# Shaping an antibody Fv against ribosomal RNA large subunit methyltransferase I

An arginine sits in a loop of this target, between an aspartate and a glutamine, and offers a binder both a positive charge and a long flank to pack against. The target is ribosomal RNA large subunit methyltransferase I from Bacteroidota, possibly just one domain of it. All structures and outcomes here come from computation, with nothing measured in an assay.

Target sequence: MAYSSIILKKGKQEPLLRKHPWIFSGAIHHHEGEVNVGDIVAVYSFDRQLMGYGLFEEGSLAVKMISFETSPDEEDF

Starting Fv: VH: QVQLQESGPGLVAPSQSLSITCTVSGFPLTKYEVNWVRQPPGKGLEWLGMILTIRFINYNSALKSRLSISKDNSKSQVFLKMNSLHTDDTARYYCARMQIQGLLYWGQGTTVTVSS VL: DIVLTQSPASLSASVGETVTITCRASGNIYKNLAWYQQKQGKSPQLLVYYADELADGVPSRFSGSGSGTQYSLKINSLQPDDFGSYYCQHSRNLPRTFGGGTKLEIK

Predicted starting complex, target first:
């Protein structure tokens, strides 16, 4: 199984380190894979550290984190 | 200091299985993707697969029926297994860590020769 | 799967010359392309990521460019240390694939 991925701009991982659950669209550097509204995506820092998984949404609040764990369980969603 | 080191069997007979261990240090395996790449003598690089989590693994499409990648986060080890070896599987096998948008950190590789 | 086609397969050049190596993708990879250098008997080393960004410590005489399906690596003022093999690789999706490589030899 493989998720599509979001890679953040340098330094934009800082709010996630404090468990802040939202990622603004302007914090995103690029995507890997096709990303659609409603998809679960893997979220990476610029240096490719896995930060967790989020739900891709439309608009300026582009991703809502749903897990800060490295292997989300179906029960967590 | 990020480091990766491959350890493999050297010589293996055809039809047997290959097992290679990648031992890593300087980063947590729970947070970083590790990839496997091989290079037959005198030939180009061939991507074999990657592992991020036990639920996020992908393989080279042509080889996936013979490949298995796993890891042990507590031992900082990633494992590559390939079944049903052919002489064409003779190569230098590398593990490498994904960083940014590419494989920044590479092990020195381990040579595996498949011969009778 | 996305196939990467590198050209030329081999290239001879003199110290001080400028060379360009190309990588064509079978589908749009949206700048998700890396370039690697491999010297004889050594592990590959990342040169360029995201099509045009230099990895740390890479001399500025290396530059990447391109978008869509067409990408290039340019090496200005070749130095003796630049001879070896060069590979492109995409990371747009899985599986990731390498180009066939380009051998750069001293003329």

Numbering is sequential along each chain, not by an antibody scheme. Binder residues carry VH or VL, and all others are the target's.

At the start, VH Tyr32 and VH Met98 pack on that arginine, Arg48, and VH Glu33 forms a salt bridge with it. VL meets the stretch from His29 to Glu34. Each design modifies the running best, initially this Fv, and is compared with it.

## VH Met98 to Gln and VL Arg96 to Glu

VH Met98, in CDR-H3, packs on Arg48. VL Arg96, in CDR-L3, forms a salt bridge with Glu32 while lying near the like charge of Arg48. The design ranks far lower and yields no reliable pose. A polar replacement may cover Arg48 poorly, or the new acid may repel Glu32.

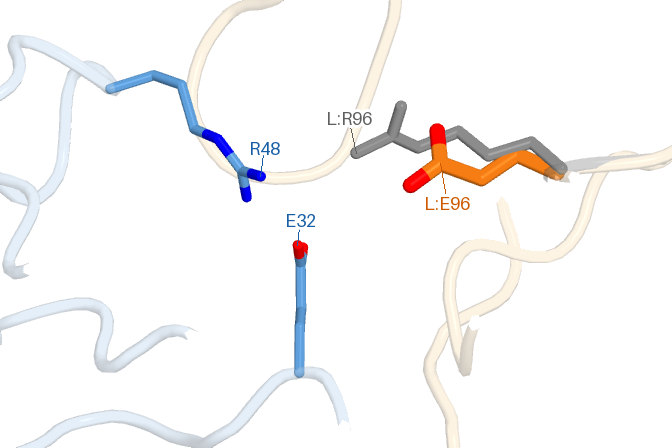
VL Arg96 to Glu, overlaid on the earlier pose, with the old side chain gray, the new one orange, and target Glu32 and Arg48 blue. Dashes in these pictures mark polar contacts in a single prediction; only those that persist from model to model count as bonds in the text.

## VH Leu52 to Ile and VH Gln101 to Asp

VH Leu52, in CDR-H2, packs on Tyr44 and Leu50, while VH Gln101, in CDR-H3, touches and hydrogen-bonds to His30. The pair is computed to be favorable and joins the running best. VH Ile52 keeps the same partners, and VH Asp101 keeps the hydrogen bond while adding a salt bridge to Arg48. That charge pairing is a plausible reason, although neither change is tested alone.

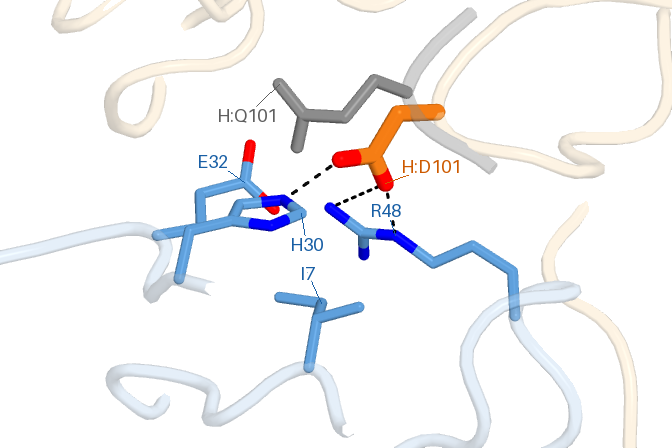
VH Gln101 to Asp, with target His30, Glu32 and Arg48.

## VH Gln99 to Ile and VL Arg92 to Ile

VH Gln99, in CDR-H3, packs on Asp47. VL Arg92, in CDR-L3, hydrogen-bonds to the backbones of His31 and Gly33. This design ranks much lower, with no dependable placement on the target. Isoleucine branches close to the backbone and has no polar group, which may fit badly at either site.

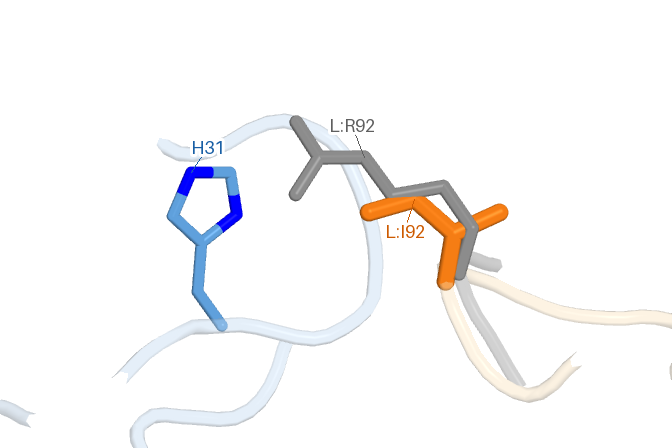
VL Arg92 to Ile, overlaid on the earlier pose beside target His31.

## VL Asn93 to His

VL Asn93, in CDR-L3, only grazes Glu32 and Gly33. With histidine, the ranking is essentially unchanged and the running best stays. The ring settles against Gly33, but this peripheral contact seems to add little.

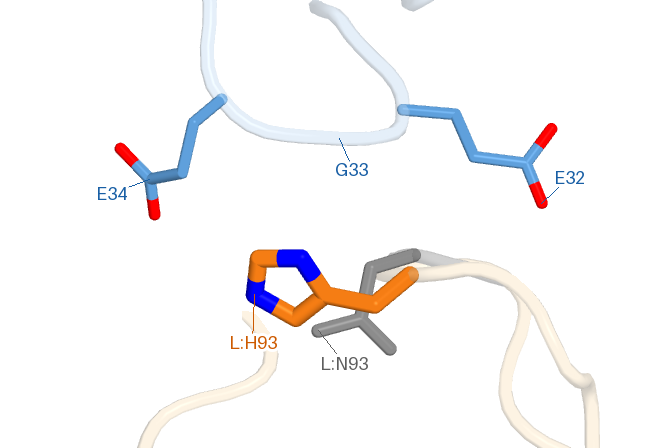
VL Asn93 to His, near target Glu32, Gly33 and Glu34.

## VH Lys31 to Asn

VH Lys31, in CDR-H1, packs on Gln49 and forms a main-chain hydrogen bond with Leu50. The change is computed to be unfavorable. Asparagine retains that bond but leaves Gln49 to touch and hydrogen-bond to Thr70, while VH Phe56 loses Tyr44. Lysine's length or charge may be worth more here than the added hydrogen bond.

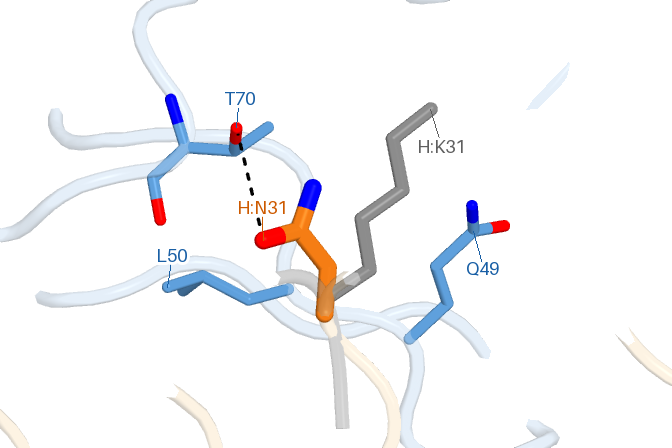
VH Lys31 to Asn, with target Gln49, Leu50 and Thr70.

## VL Ser91 to Asp

VL Ser91, in CDR-L3, makes only faint contact with Glu32. Aspartate ranks far lower, and the complex cannot be modelled with confidence. Placing one carboxylate beside another is the likely problem, so even a residue with little contact can be constrained by its surroundings.

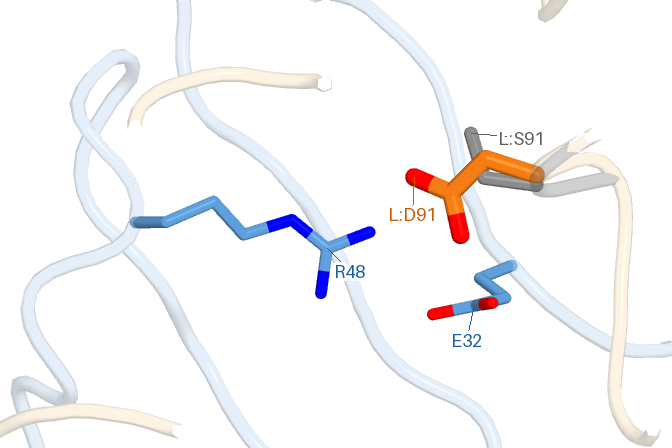
VL Ser91 to Asp, overlaid on the earlier pose with target Glu32 and Arg48.

## VH Thr30 to Tyr and VH Met98 to Gln

VH Thr30, in CDR-H1, rests on Ser71, and VH Met98 on Arg48. Together the changes are computed to be strongly unfavorable, leaving the pose uncertain. Tyrosine may be too bulky, but this is also the second steep drop involving VH Gln98, which suggests that methionine's nonpolar contact matters.

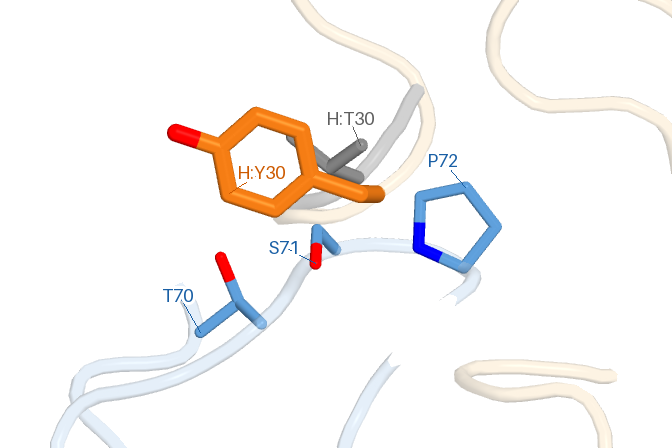
VH Thr30 to Tyr, overlaid on the earlier pose with target Thr70, Ser71 and Pro72.

## VH Thr30 to Asn and VL Arg96 to His

VH Thr30 packs on Ser71, and VL Arg96 pairs with Glu32 near Arg48. The result ranks far below the running best, without a trustworthy pose. Histidine is mostly uncharged and may suit the area near Glu32 less well, or threonine's shape may matter. Both positions have appeared in earlier drops, so the cause stays open.

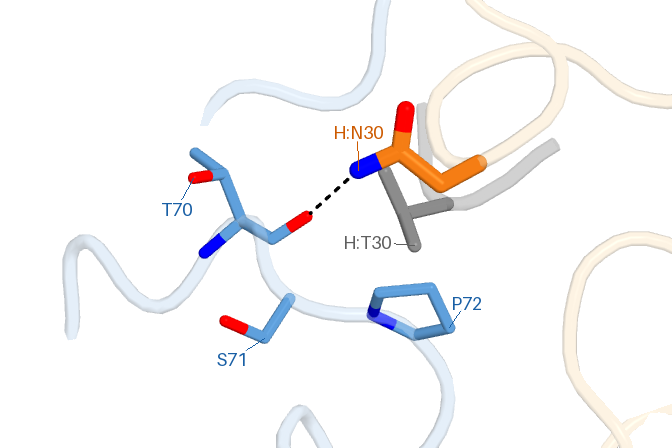
VH Thr30 to Asn, near target Thr70, Ser71 and Pro72.

## VH Arg55 to Leu

VH Arg55, in CDR-H2, brushes Met1, Ala2 and Tyr3. Leucine ranks about level and is not kept. It packs on Pro72 and Phe77, and VH Thr53 also reaches Pro72, but VH Phe56 loses Tyr44. The gains and loss may cancel.

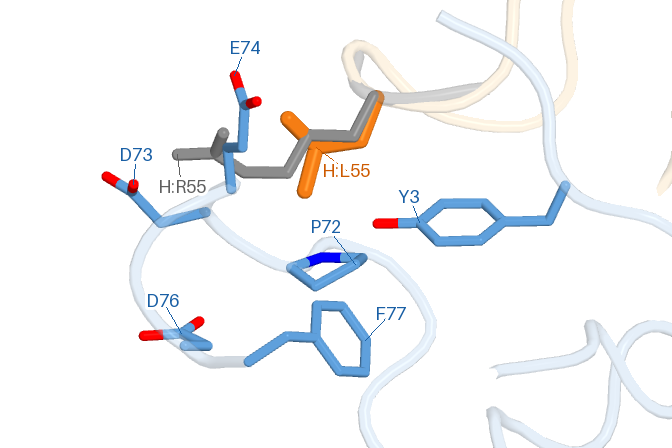
VH Arg55 to Leu, with target Tyr3, Pro72 and Phe77.

## VH Gln99 to Tyr

VH Gln99 lies against Asp47. Tyrosine ranks higher, making this the running best. Its ring packs on both Phe46 and Asp47, while VH Ile100 gains a main-chain hydrogen bond with Phe46 and VH Arg97 bonds to the backbone of Asp47. Some CDR-H2 contacts are lost, but the broad aromatic side chain probably seats CDR-H3 better on this loop.

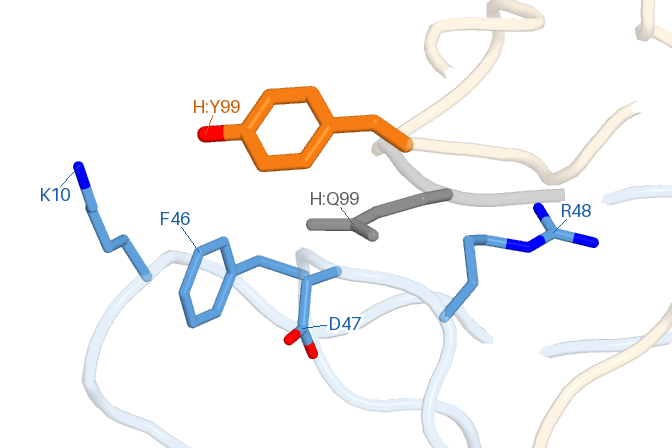
VH Gln99 to Tyr, with target Phe46, Asp47 and Arg48.

## VH Phe56 to Leu and VL Arg96 to Lys

VH Phe56, in CDR-H2, packs on Ala2 and Tyr3, and VL Arg96 bridges to Glu32. The computed effect is neutral, so neither change is kept. The pose shifts, bringing CDR-H2 onto Asp73 and Glu74. VH Leu56 makes only light contacts and VL Lys96 no steady ones. The salt bridge thus looks dispensable, though a positive charge there may still help.

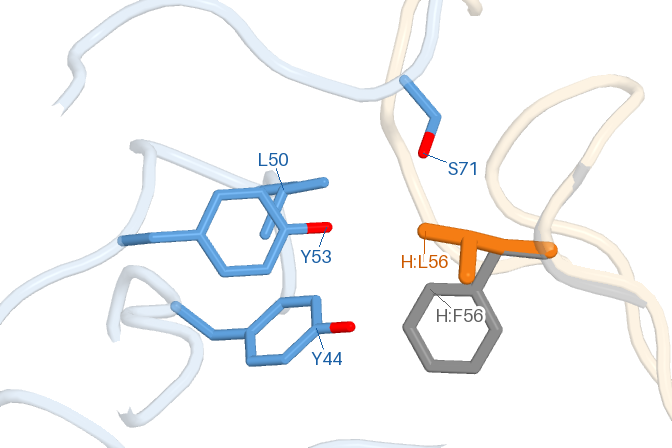
VH Phe56 to Leu, with the old binder overlaid on the new pose near target Tyr44, Leu50 and Tyr53.

## VH Tyr32 to Phe and VH Phe56 to Tyr

VH Tyr32, in CDR-H1, lies across Asp47, Arg48 and Gln49, while VH Phe56 touches Ala2 and Tyr3. The ranking hardly moves, and the running best stands. VH Phe32 keeps the same partners, suggesting that the ring matters more than its hydroxyl. VH Tyr56 hydrogen-bonds to the backbone of Tyr3, and VL Arg96 loses its salt bridge.

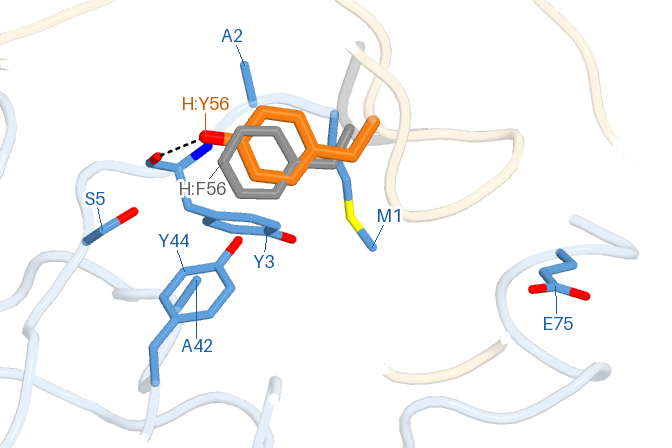
VH Phe56 to Tyr, with target Ala2, Tyr3 and Tyr44.

## VH Arg97 to Phe and VL Leu94 to Val

VH Arg97, at the base of CDR-H3, hydrogen-bonds to the backbone of Asp47. VL Leu94, in CDR-L3, has no consistent target contact. This combination ranks much lower. Neither new residue steadily touches the target, and VH Tyr99 leaves Phe46 as it and VH Ile100 bond to Asp47. Losing the arginine may reposition CDR-H3, though the valine cannot be excluded as a cause.

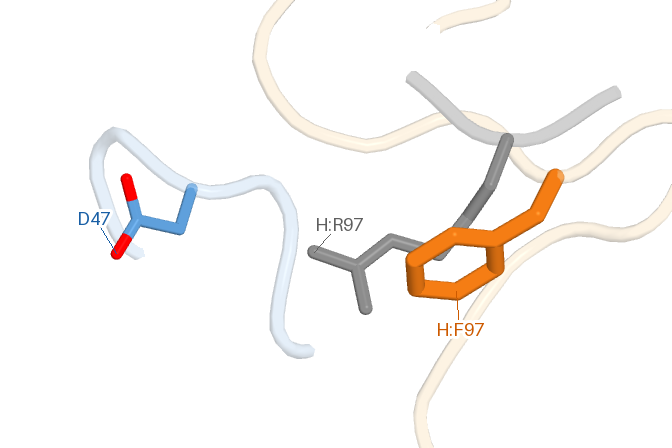
VH Arg97 to Phe, beside target Asp47.

## VH Tyr32 to Gln and VH Tyr99 to Ile

Between them, these tyrosines cover the loop from Phe46 to Gln49. Replacing both is computed to be highly unfavorable, and no convincing pose emerges. The loop probably needs their flat surfaces. VH Ile99 has now appeared in two large drops, though never alone.

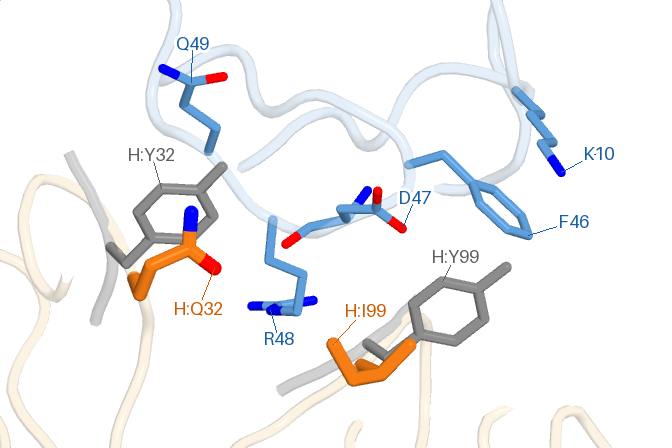
VH Tyr32 to Gln and VH Tyr99 to Ile, with target Phe46, Asp47, Arg48 and Gln49.

## VH Phe56 to Asp and VH Ile100 to Ser

VH Phe56 packs on Ala2 and Tyr3. VH Ile100, in CDR-H3, packs on His29 and Phe46, and its backbone hydrogen-bonds to Phe46 and Arg48. The design ranks higher and becomes the running best. VH Asp56 retains only Ala2. VH Ser100 gives up His29 but keeps the rest, and the framework residue VL Tyr49 now reaches Phe46. The smaller serine may allow a closer approach, but the credit belongs to the pair.

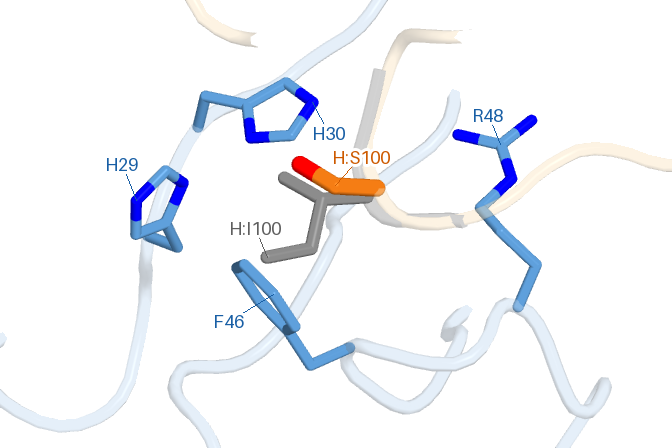
VH Ile100 to Ser, with target His29, Phe46 and Arg48.

## VH Thr53 to Ser and VL Arg92 to Glu

VH Thr53, in CDR-H2, packs on Asp73, and VL Arg92 shares a main-chain hydrogen bond with Gly33. The design ranks about the same and is set aside. Serine loosens the Asp73 contact, while VL Glu92 keeps the Gly33 bond. Because that bond uses only backbone atoms, it can plausibly survive a charge reversal.

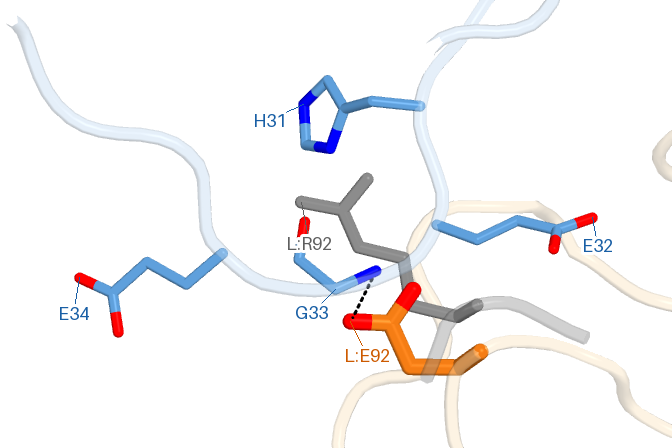
VL Arg92 to Glu, with target His31, Gly33 and Glu34.

## VH Ser100 to Lys

VH Ser100 packs on Phe46 and hydrogen-bonds through its backbone to Phe46 and Arg48. Lysine is computed to be unfavorable. Its packing and backbone bond move to Asp47, and VH Tyr99 loses Phe46. A long, positive side chain near Arg48 seems to displace CDR-H3 from the position that both serine and isoleucine allow.

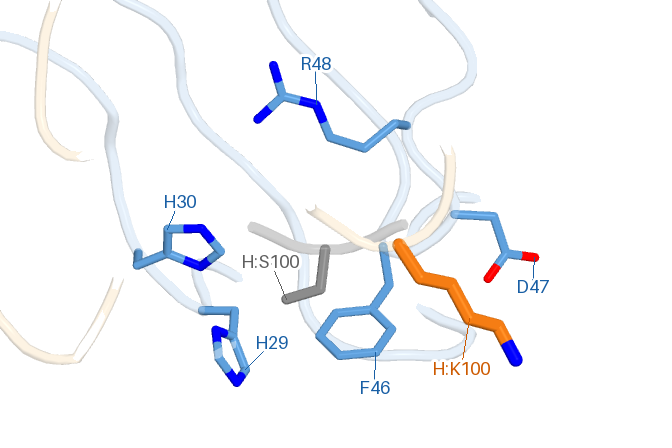
VH Ser100 to Lys, with target Phe46, Asp47 and Arg48.

## VH Ile52 to Leu and VL Leu94 to Ala

VH Ile52 packs on Leu50, and VL Leu94 just skims Glu32. No real difference in rank results, and the running best remains. VH Leu52 touches Tyr44 as well as Leu50, while VL Ala94 has no steady contact. Either aliphatic residue seems acceptable at VH position 52, hinting that VH Asp101 drove the earlier gain.

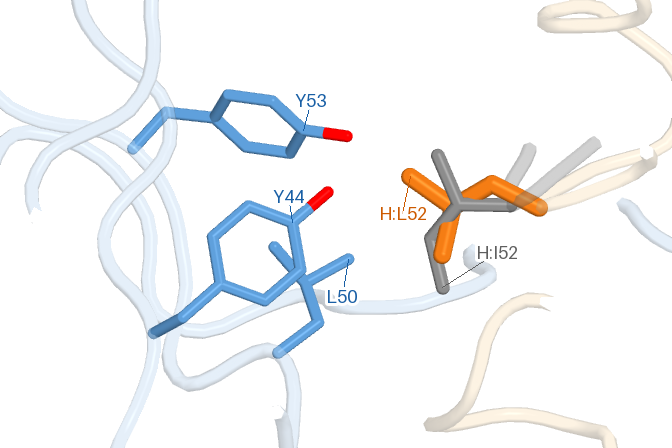
VH Ile52 to Leu, with target Tyr44, Leu50 and Tyr53.

## The overall best design

The best design carries VH Ile52, VH Asp56, VH Tyr99, VH Ser100 and VH Asp101, with VL unchanged. It ranks far higher than the start, and its interface is predicted with confidence.

Final Fv: VH: QVQLQESGPGLVAPSQSLSITCTVSGFPLTKYEVNWVRQPPGKGLEWLGMIITIRDINYNSALKSRLSISKDNSKSQVFLKMNSLHTDDTARYYCARMYSDGLLYWGQGTTVTVSS VL: DIVLTQSPASLSASVGETVTITCRASGNIYKNLAWYQQKQGKSPQLLVYYADELADGVPSRFSGSGSGTQYSLKINSLQPDDFGSYYCQHSRNLPRTFGGGTKLEIK

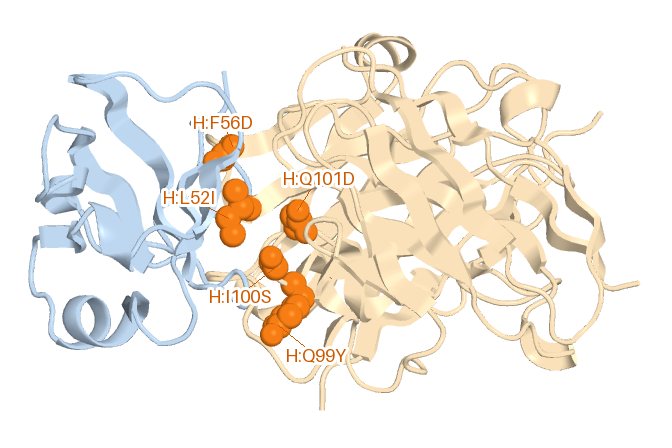
The final complex, with the target pale blue, the binder pale orange, and side chains that differ from the start as orange spheres.

## What this target wants from a binder

The predictions favor close coverage of the loop from Phe46 to Leu50. That means aromatic rings at VH positions 32 and 99, with the gain from VH Tyr99 the only one traced to a single change. Around Arg48, the favored designs keep nonpolar VH Met98 and acidic VH Glu33. They also carry VH Asp101, although its salt bridge is not among the final contacts.

Backbone hydrogen bonds tie VH Lys31 to Leu50, VH Ser100 to Phe46 and VL Arg92 to Gly33. The predictions support lysine at VH position 31, arginine at VH 97, a small residue at VH 100, an aliphatic one at VH 52 and a positive one at VL 96, though most of this evidence comes from paired changes. VH positions 55 and 56 and VL positions 93 and 94 appear more tolerant.

The clearest changes to avoid are an acid at VL position 91 beside Glu32, asparagine at VH 31 and lysine at VH 100. Replacing VH Thr30 or VH Met98, or putting isoleucine at VH 99, also looks risky. Above all, the predictions favor designs that keep CDR-H3 seated against Phe46.